The target was the molybdopterin converting factor of an unclassified Flavihumibacter.

Target sequence: MNSEINIMVFGQLAELTGSTSVRVNLPEDTESLKKLLLQQFPVLVNYNFIIAVDKRTITENSNLYEGATIAILPPFSGG

Starting nanobody, numbered sequentially rather than by an antibody scheme: QVQLVETGGGLVQAGGSLRLSCAASGNTSSIVALGWYRQAPGKQRELVAAIYSGNYDVYADSVQGRFTISRDNAKNAVYLQMNSLTPEDTAVYFCNAIARSASSPGGYEYYWGQGTQVTVSS

Co-folded model of the target and the binder:
């Protein structure tokens, strides 16, 4: 249990995952987190989402640590 | 349908502060996030800050620590307090809403205000 983290899920992403909160084993980085989420919830492959760590949007692969606050969010508008 | 109206833009000297306001109306129950984007001349529009349902706020790295987004749920309004402004913050600032799509489950609809000019002089 010490290596699990809680991922907050917002907007219609919560309907796709079935919950506003998802628990996963702590991966090393945000790229690994994306892969783990897509494996656990294959429906997400058809929908864009973004990751925030400690309330900051990420633009590149970032390390994760215990205690980080992590969310997946509806994407910012592309147009 | 969601309508967004921005106020609070203007001219300010570097180091100064402004507060932008955005009021949402219409089908506001469909809104999952409200936020601010900006577009400087010749640049692509970029996210500045957003606040999601449940009061989860996020920021672009370039404004972290200087800008604060907040909302008044009773008024369906969102605010952007901008401190320590520099000329690089000069842009048209747009209020944005992300709403649930009624016609595409799992999808989103995006709504925009008309924009308000912020000009920071040196």
């Amino acid at each position: 249990m010490n290596s699990e983290i809680n991922i907050m899920v917002f907007g219609q992403l919560a309907e796709l995952t079935g919950s506003t909160s998802v628990r996963v084993n702590l991966p090393e980085d945000t790229e690994s987190l994306k892969k783990l989420l897509l494996q656990q919830f294959p429906v997400l492959v058809n929908y864009n989402f973004i990751i925030a760590v400690d309330k900051r949007t990420i633009t590149e692969n970032s390390n994760l640590y215990e205690g980080a606050t992590i969310a997946i969010l509806p994407p910012f508008s592309g147009g | 349908q969601v309508q967004l109206v921005e106020t609070g833009g203007g001219l300010v000297q570097a180091g100064g502060s402004l507060r932008l306001s955005c009021a949402a109306s219409g089908n506001t129950s469909s809104i999952v996030a409200l936020g601010w984007y900006r577009q400087a001349p010749g640049k692509q529009r970029e996210l500045v800050a957003a606040i999601y349902s449940g009061n989860y706020d996020v920021y672009a790295d370039s404004v972290q620590g200087r800008f604060t987004i907040s909302r008044d749920n009773a008024k369906n309004a969102v605010y952007l307090q901008m401190n320590s402004l520099t000329p690089e913050d000069t842009a048209v600032y747009f209020c944005n809403a992300i709403a649930r799509s009624a016609s595409s489950p799992g999808g989103y609809e995006y709504y925009w205000g008309q924009g308000t000019q912020v000009t920071v002089s040196s």

All structures and outcomes here were computed, and none was tested at the bench.

## Mutant 1: G106Y

G106, in the binder's CDR3, only grazed target Q12 and Y47. Replacing it with tyrosine left the modelled interaction about as strong as before. The new ring packed against target L16 and Y47, but this added contact brought no evident gain, and the starting sequence remained the working design.

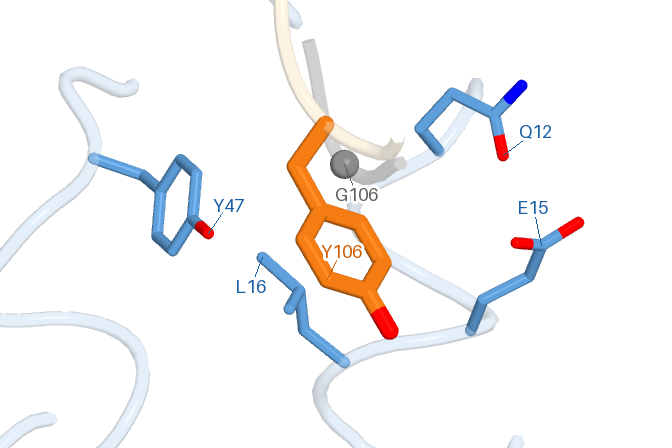
G106Y beside target Q12, E15, L16 and Y47, with the old side chain gray, the new one orange and target residues blue. The close-ups each come from a single predicted structure, whose polar contacts are dashed; the text follows the consensus of the predictions, so the two can differ.

## Mutant 2: V58A

V58 in CDR2 lay against target K55, T57 and F76. Trimming it to alanine was predicted to be harmless. A58 only brushed target K55, T57 and L73, while binder L47 picked up target T57 and binder I98 picked up F76. These neighbours may have made up for the lost packing. The mutation was not kept.

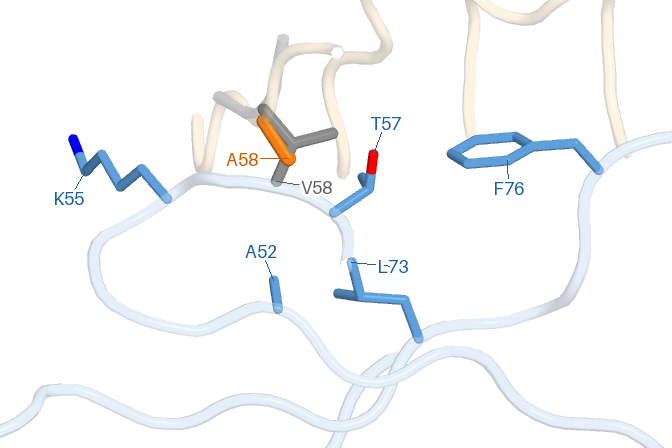
V58A with target A52, K55, T57, L73 and F76.

## Mutant 3: S53Y/Y56M/Y110F

In CDR2, S53 had marginal contact with target F10, and Y56 rested on target M8, F10, A52, K55, A71 and L73. Y110 in CDR3 packed against target F76 and S77 and hydrogen-bonded to the backbone of P75.

The modelled interaction became far weaker, and the binder could not be placed reliably. The mutant had added bulk at 53, lost a well-packed ring at 56 and lost a hydroxyl at 110. Any of these could have contributed, and the set was dropped.

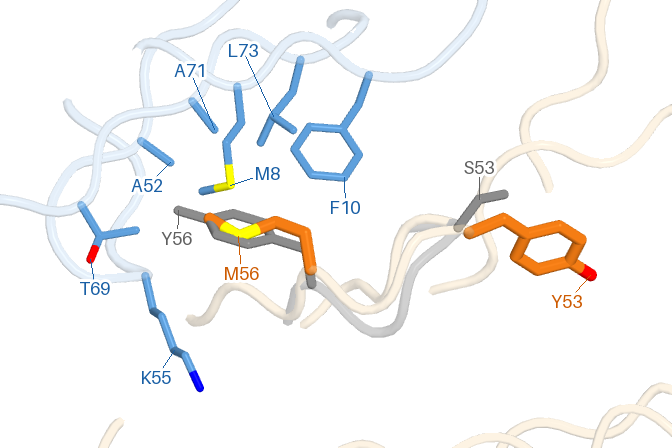
Y56M and S53Y with target M8, F10, A52, K55, T69, A71 and L73.

## Mutant 4: Y56Q

Binder Y56 alone was changed, on the largely nonpolar patch around target M8, F10, A71 and L73. Glutamine was predicted to be very harmful, with no dependable binding position. A flexible, polar side chain probably could not cover this surface as a flat ring did. Tyrosine stayed.

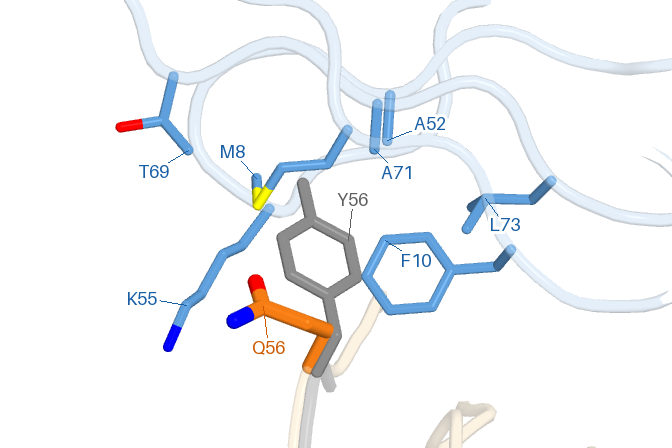
Y56Q laid onto the working design's pose, with target M8, F10, A52, K55, T69, A71 and L73.

## Mutant 5: Y59R

Y59 in CDR2 met target K55 through a hydrogen bond between their backbones. With arginine there, predicted binding was essentially unchanged. The same bond formed, which probably explained why so different a side chain was tolerated. The working design did not change.

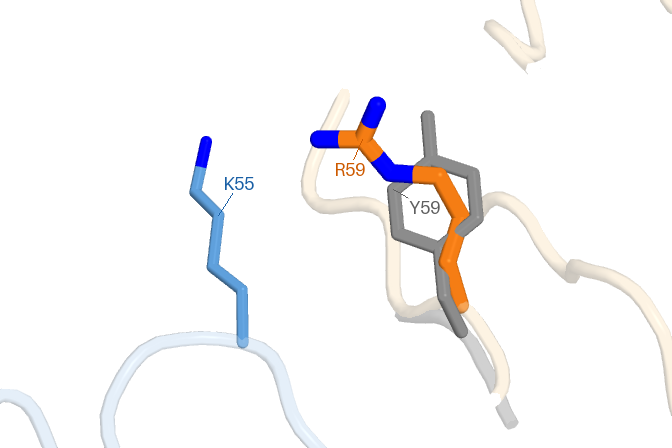
Y59R next to target K55.

## Mutant 6: R100N

R100 in CDR3 leaned on target Q12 and formed a salt bridge with target E15. The change to asparagine came out neutral in the model. The salt bridge disappeared, but N100 still packed against Q12 and hydrogen-bonded to its backbone, and binder S101 gained a backbone hydrogen bond to Q12. Either the new bonds compensated or the charge pair had contributed little. R100 was retained.

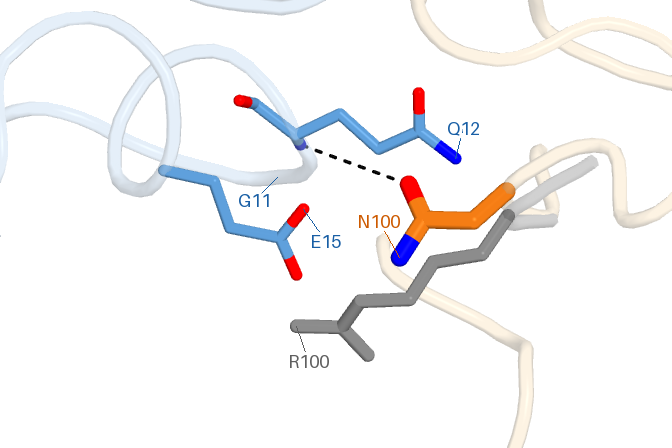
R100N with target G11, Q12 and E15.

## Mutant 7: Y56I

Binder Y56, lying across target M8, F10, A71, L73 and their neighbours, was changed to isoleucine. The modelled interaction weakened sharply, and no convincing complex emerged. Since both polar glutamine and nonpolar isoleucine had failed, hydrophobicity alone seemed insufficient. The patch probably needed the reach and broad face of the aromatic ring, and the mutation was discarded.

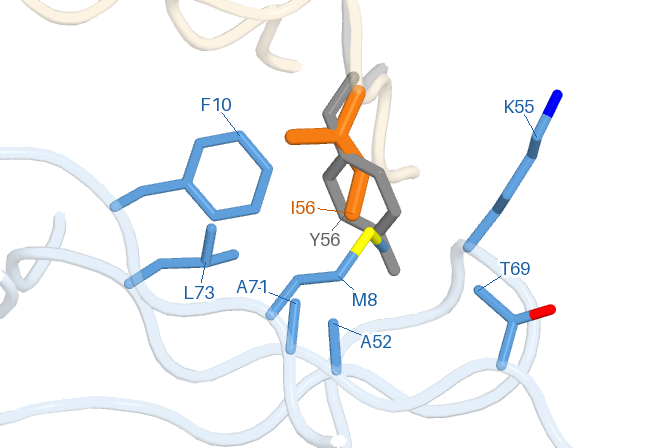
Y56I with target M8, F10, A52, K55, T69, A71 and L73.

## Mutant 8: V32D/L34M/I98L

In CDR1, V32 packed against target G11, and L34 had no consistent contact. I98 in CDR3 just reached target P74 and P75. Together the three mutations made the modelled interaction stronger, and this mutant became the working design.

L98 packed against target P74 and F76, whereas D32 only skimmed G11 and Q12 and M34 skimmed F76. Binder A33 gained contact with F76, while binder L47 and V58 left it and gained target T57 and L73, respectively. Binder Y37 lost its hydrogen bond to the backbone of target S77. Leucine, branching farther from the backbone than isoleucine, may have fitted the proline and phenyl rings better, but no mutation was tested separately, so the credit belonged to the set.

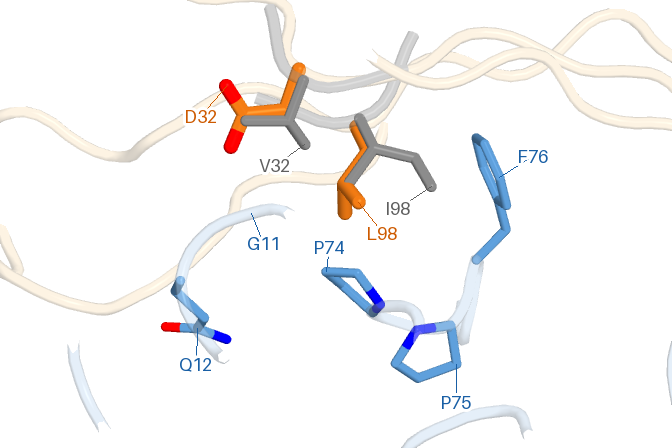
I98L and V32D with target G11, Q12, P74, P75 and F76.

## Mutant 9: D32R/G106E/G107A

Binder D32 lightly touched target G11 and Q12. In CDR3, G106 grazed target Q12 and Y47, and G107 grazed Q12. The combination was predicted to be very harmful and was rejected.

R32 held no stable contact, E106 packed against target Y47, and A107 still only grazed Q12. Hydrogen bonds even appeared from binder Y37, P105 and Y110 to target S77, Q12 and P75, respectively, so the contacts did not explain the loss. The charge reversal at 32 or the loss of two flexible glycines may have been responsible.

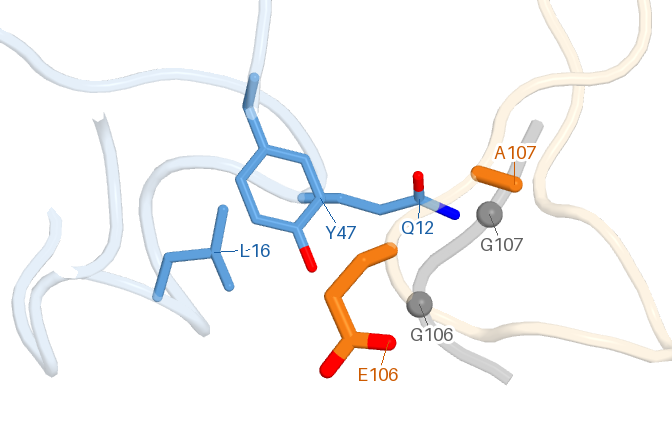
G106E and G107A with target Q12, L16 and Y47.

## Mutant 10: G106Q/Y108S/Y110E

All three positions were in CDR3. G106 brushed target Q12 and Y47, Y108 packed against Q12 and P74 and hydrogen-bonded to the Q12 backbone, and Y110 lay on F76 and S77. The modelled interaction got weaker, so the set was not kept.

Q106 made only glancing contact with target Q12 and E15. S108 hydrogen-bonded to Q12 but no longer reached P74, and E110 kept its packing while adding hydrogen bonds to S77. Binder W112 gained contact with target F76, but binder A33 and Y52 lost it. The new polar bonds may have been a poor exchange for two aromatic rings, though the individual effects could not be separated.

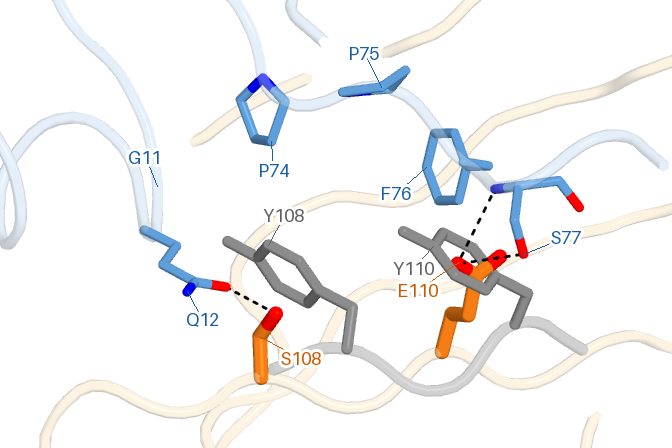
Y110E and Y108S with target G11, Q12, P74, P75, F76 and S77.

## Mutant 11: Y52N/Y59F/G106P

Y52 in CDR2 packed against target F10, L73, P74 and F76 and hydrogen-bonded to the P74 backbone. Binder Y59 made backbone hydrogen bonds with target K55 and T57, and G106 grazed target Q12 and Y47.

Predicted binding fell steeply, leaving no trustworthy placement, and the mutant was dropped. Losing Y52 was a plausible cause, since asparagine was too small to span the same nonpolar surface, and position 59 had already tolerated arginine. However, proline at 106 could also have distorted CDR3.

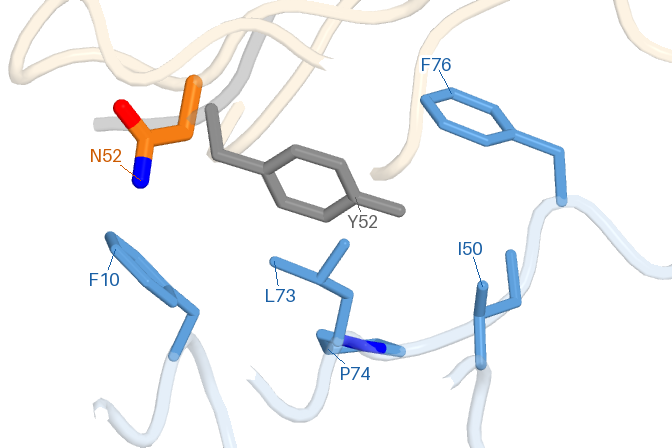
Y52N laid onto the working design's pose, with target F10, I50, L73, P74 and F76.

## Mutant 12: V58A

V58A was tried again, now alongside V32D/L34M/I98L, where binder V58 packed against target K55, T57 and L73. This time it was predicted to be helpful, and it joined the working design.

A58 only lightly touched target A52, K55, T57 and L73, so added packing did not account for the gain. Valine had already lost contact with target F76 in this background, and a smaller residue may have let CDR2 settle more comfortably. The contrast with mutant 2 suggested that the effect depended on the surrounding sequence.

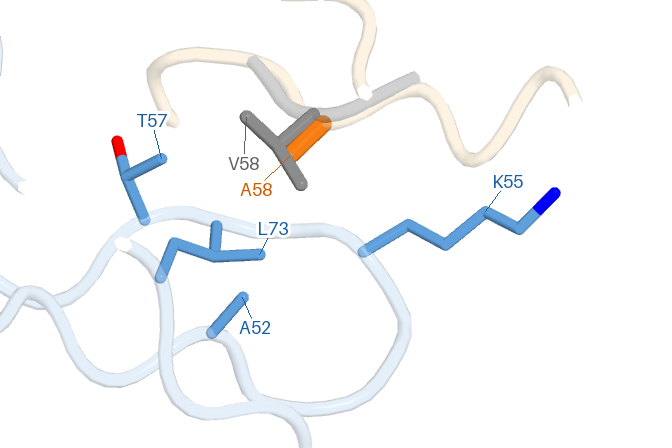
V58A with target A52, K55, T57 and L73.

## Mutant 13: A102P

A102 in CDR3 had no lasting contact with the target. Proline made no appreciable difference to the modelled interaction. It also stayed clear of the target, and any stiffening of the loop brought no visible benefit. Alanine was kept.

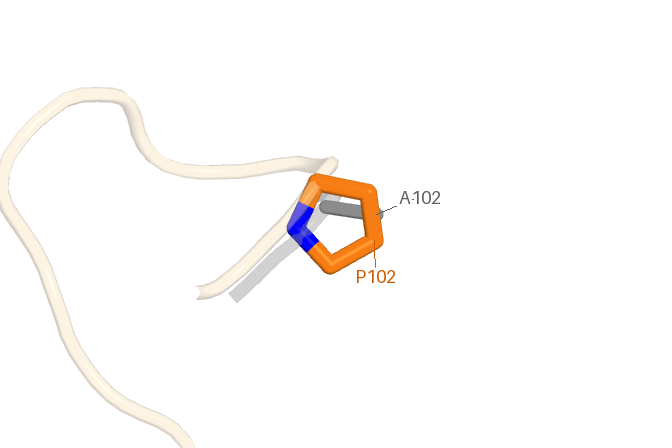
A102P, with no target residue close enough to be drawn.

## Mutant 14: S103R/S104E/G106Y

In CDR3, S103 and S104 made no regular contact, and G106 just touched target Q12. The three changes were predicted to be harmless. R103 and E104 remained off the interface. Y106 packed against target E15, L16 and Y47, and the backbones of binder Y106 and G107 hydrogen-bonded to Q12. As in mutant 1, more contact around this helix and its neighbours gave no advantage, and the set was not adopted.

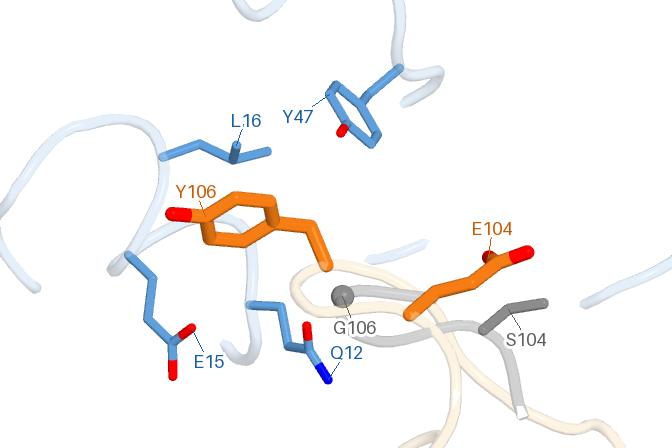
G106Y and S104E with target Q12, E15, L16 and Y47.

## Mutant 15: D57Y

D57 in CDR2 formed a salt bridge with target K55. With tyrosine in its place, the modelled interaction was much weaker. Y57 scarcely reached the lysine, so the charge pair was lost with little packing in return. That pairing probably helped hold CDR2 in position, and aspartate stayed.

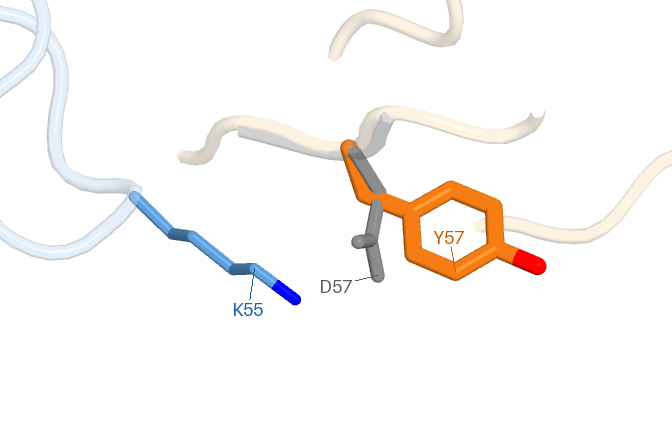
D57Y next to target K55.

## Mutant 16: A50K

A50 in CDR2 sat against target F76. Lysine was predicted to do considerable harm and was rejected. K50 still contacted F76 and binder L47 regained it, while binder Y56 picked up target A52. However, binder A33, N96 and L98 all lost F76. The long, charged side chain probably crowded the pocket that had held the phenyl ring.

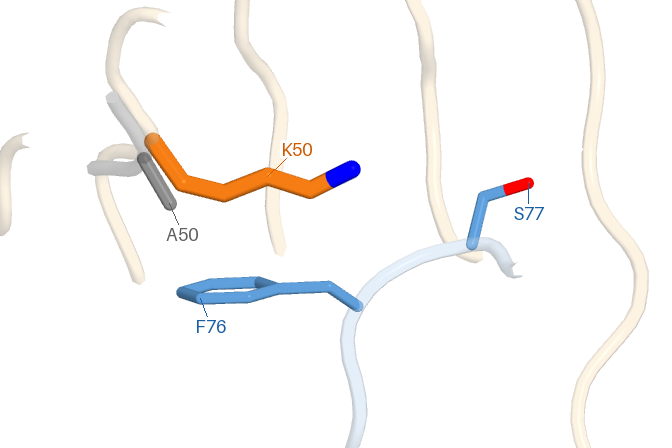
A50K with target F76 and S77.

## Final design

The best design was mutant 12, carrying V32D/L34M/V58A/I98L. Its predicted binding was far better than that of the start, although the modelled interface was only moderately confident.

Final sequence: QVQLVETGGGLVQAGGSLRLSCAASGNTSSIDAMGWYRQAPGKQRELVAAIYSGNYDAYADSVQGRFTISRDNAKNAVYLQMNSLTPEDTAVYFCNALARSASSPGGYEYYWGQGTQVTVSS

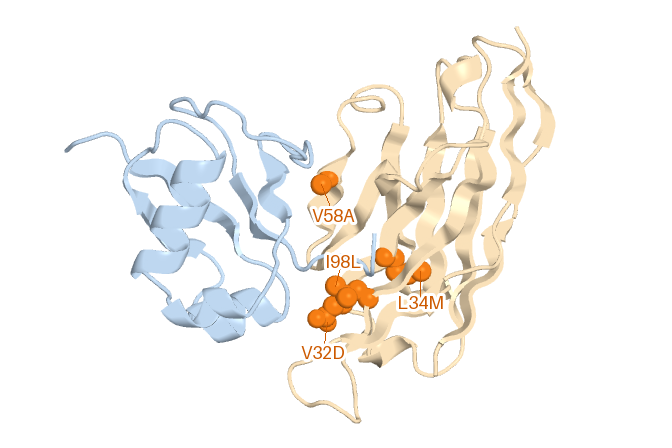
The whole final complex, with the target pale blue, the binder pale orange and side chains that differ from the start as orange spheres.

The predictions favored tyrosine at binder 56, covering target M8, F10, A71 and L73; neither glutamine nor isoleucine could replace it. They also favored an acidic residue at binder 57, opposite target K55. Target F76 was best served by a mostly nonpolar pocket of binder A33, Y37, A50, N96, L98 and Y110, with position 50 kept small and uncharged. Tyrosines at binder 52, 108 and 110 lined the target's P74 to S77 loop and appeared worth keeping, though they were only changed in combinations.

Alanine was preferred at binder 58 once V32D/L34M/I98L was present. Position 59 bonded through its backbone and tolerated arginine, while the substitutions at 100 and 102 to 104, and tyrosine at 106, offered no predicted gain. The predictions argued against crowding F76, breaking the K55 salt bridge or trading the interface tyrosines for smaller polar residues.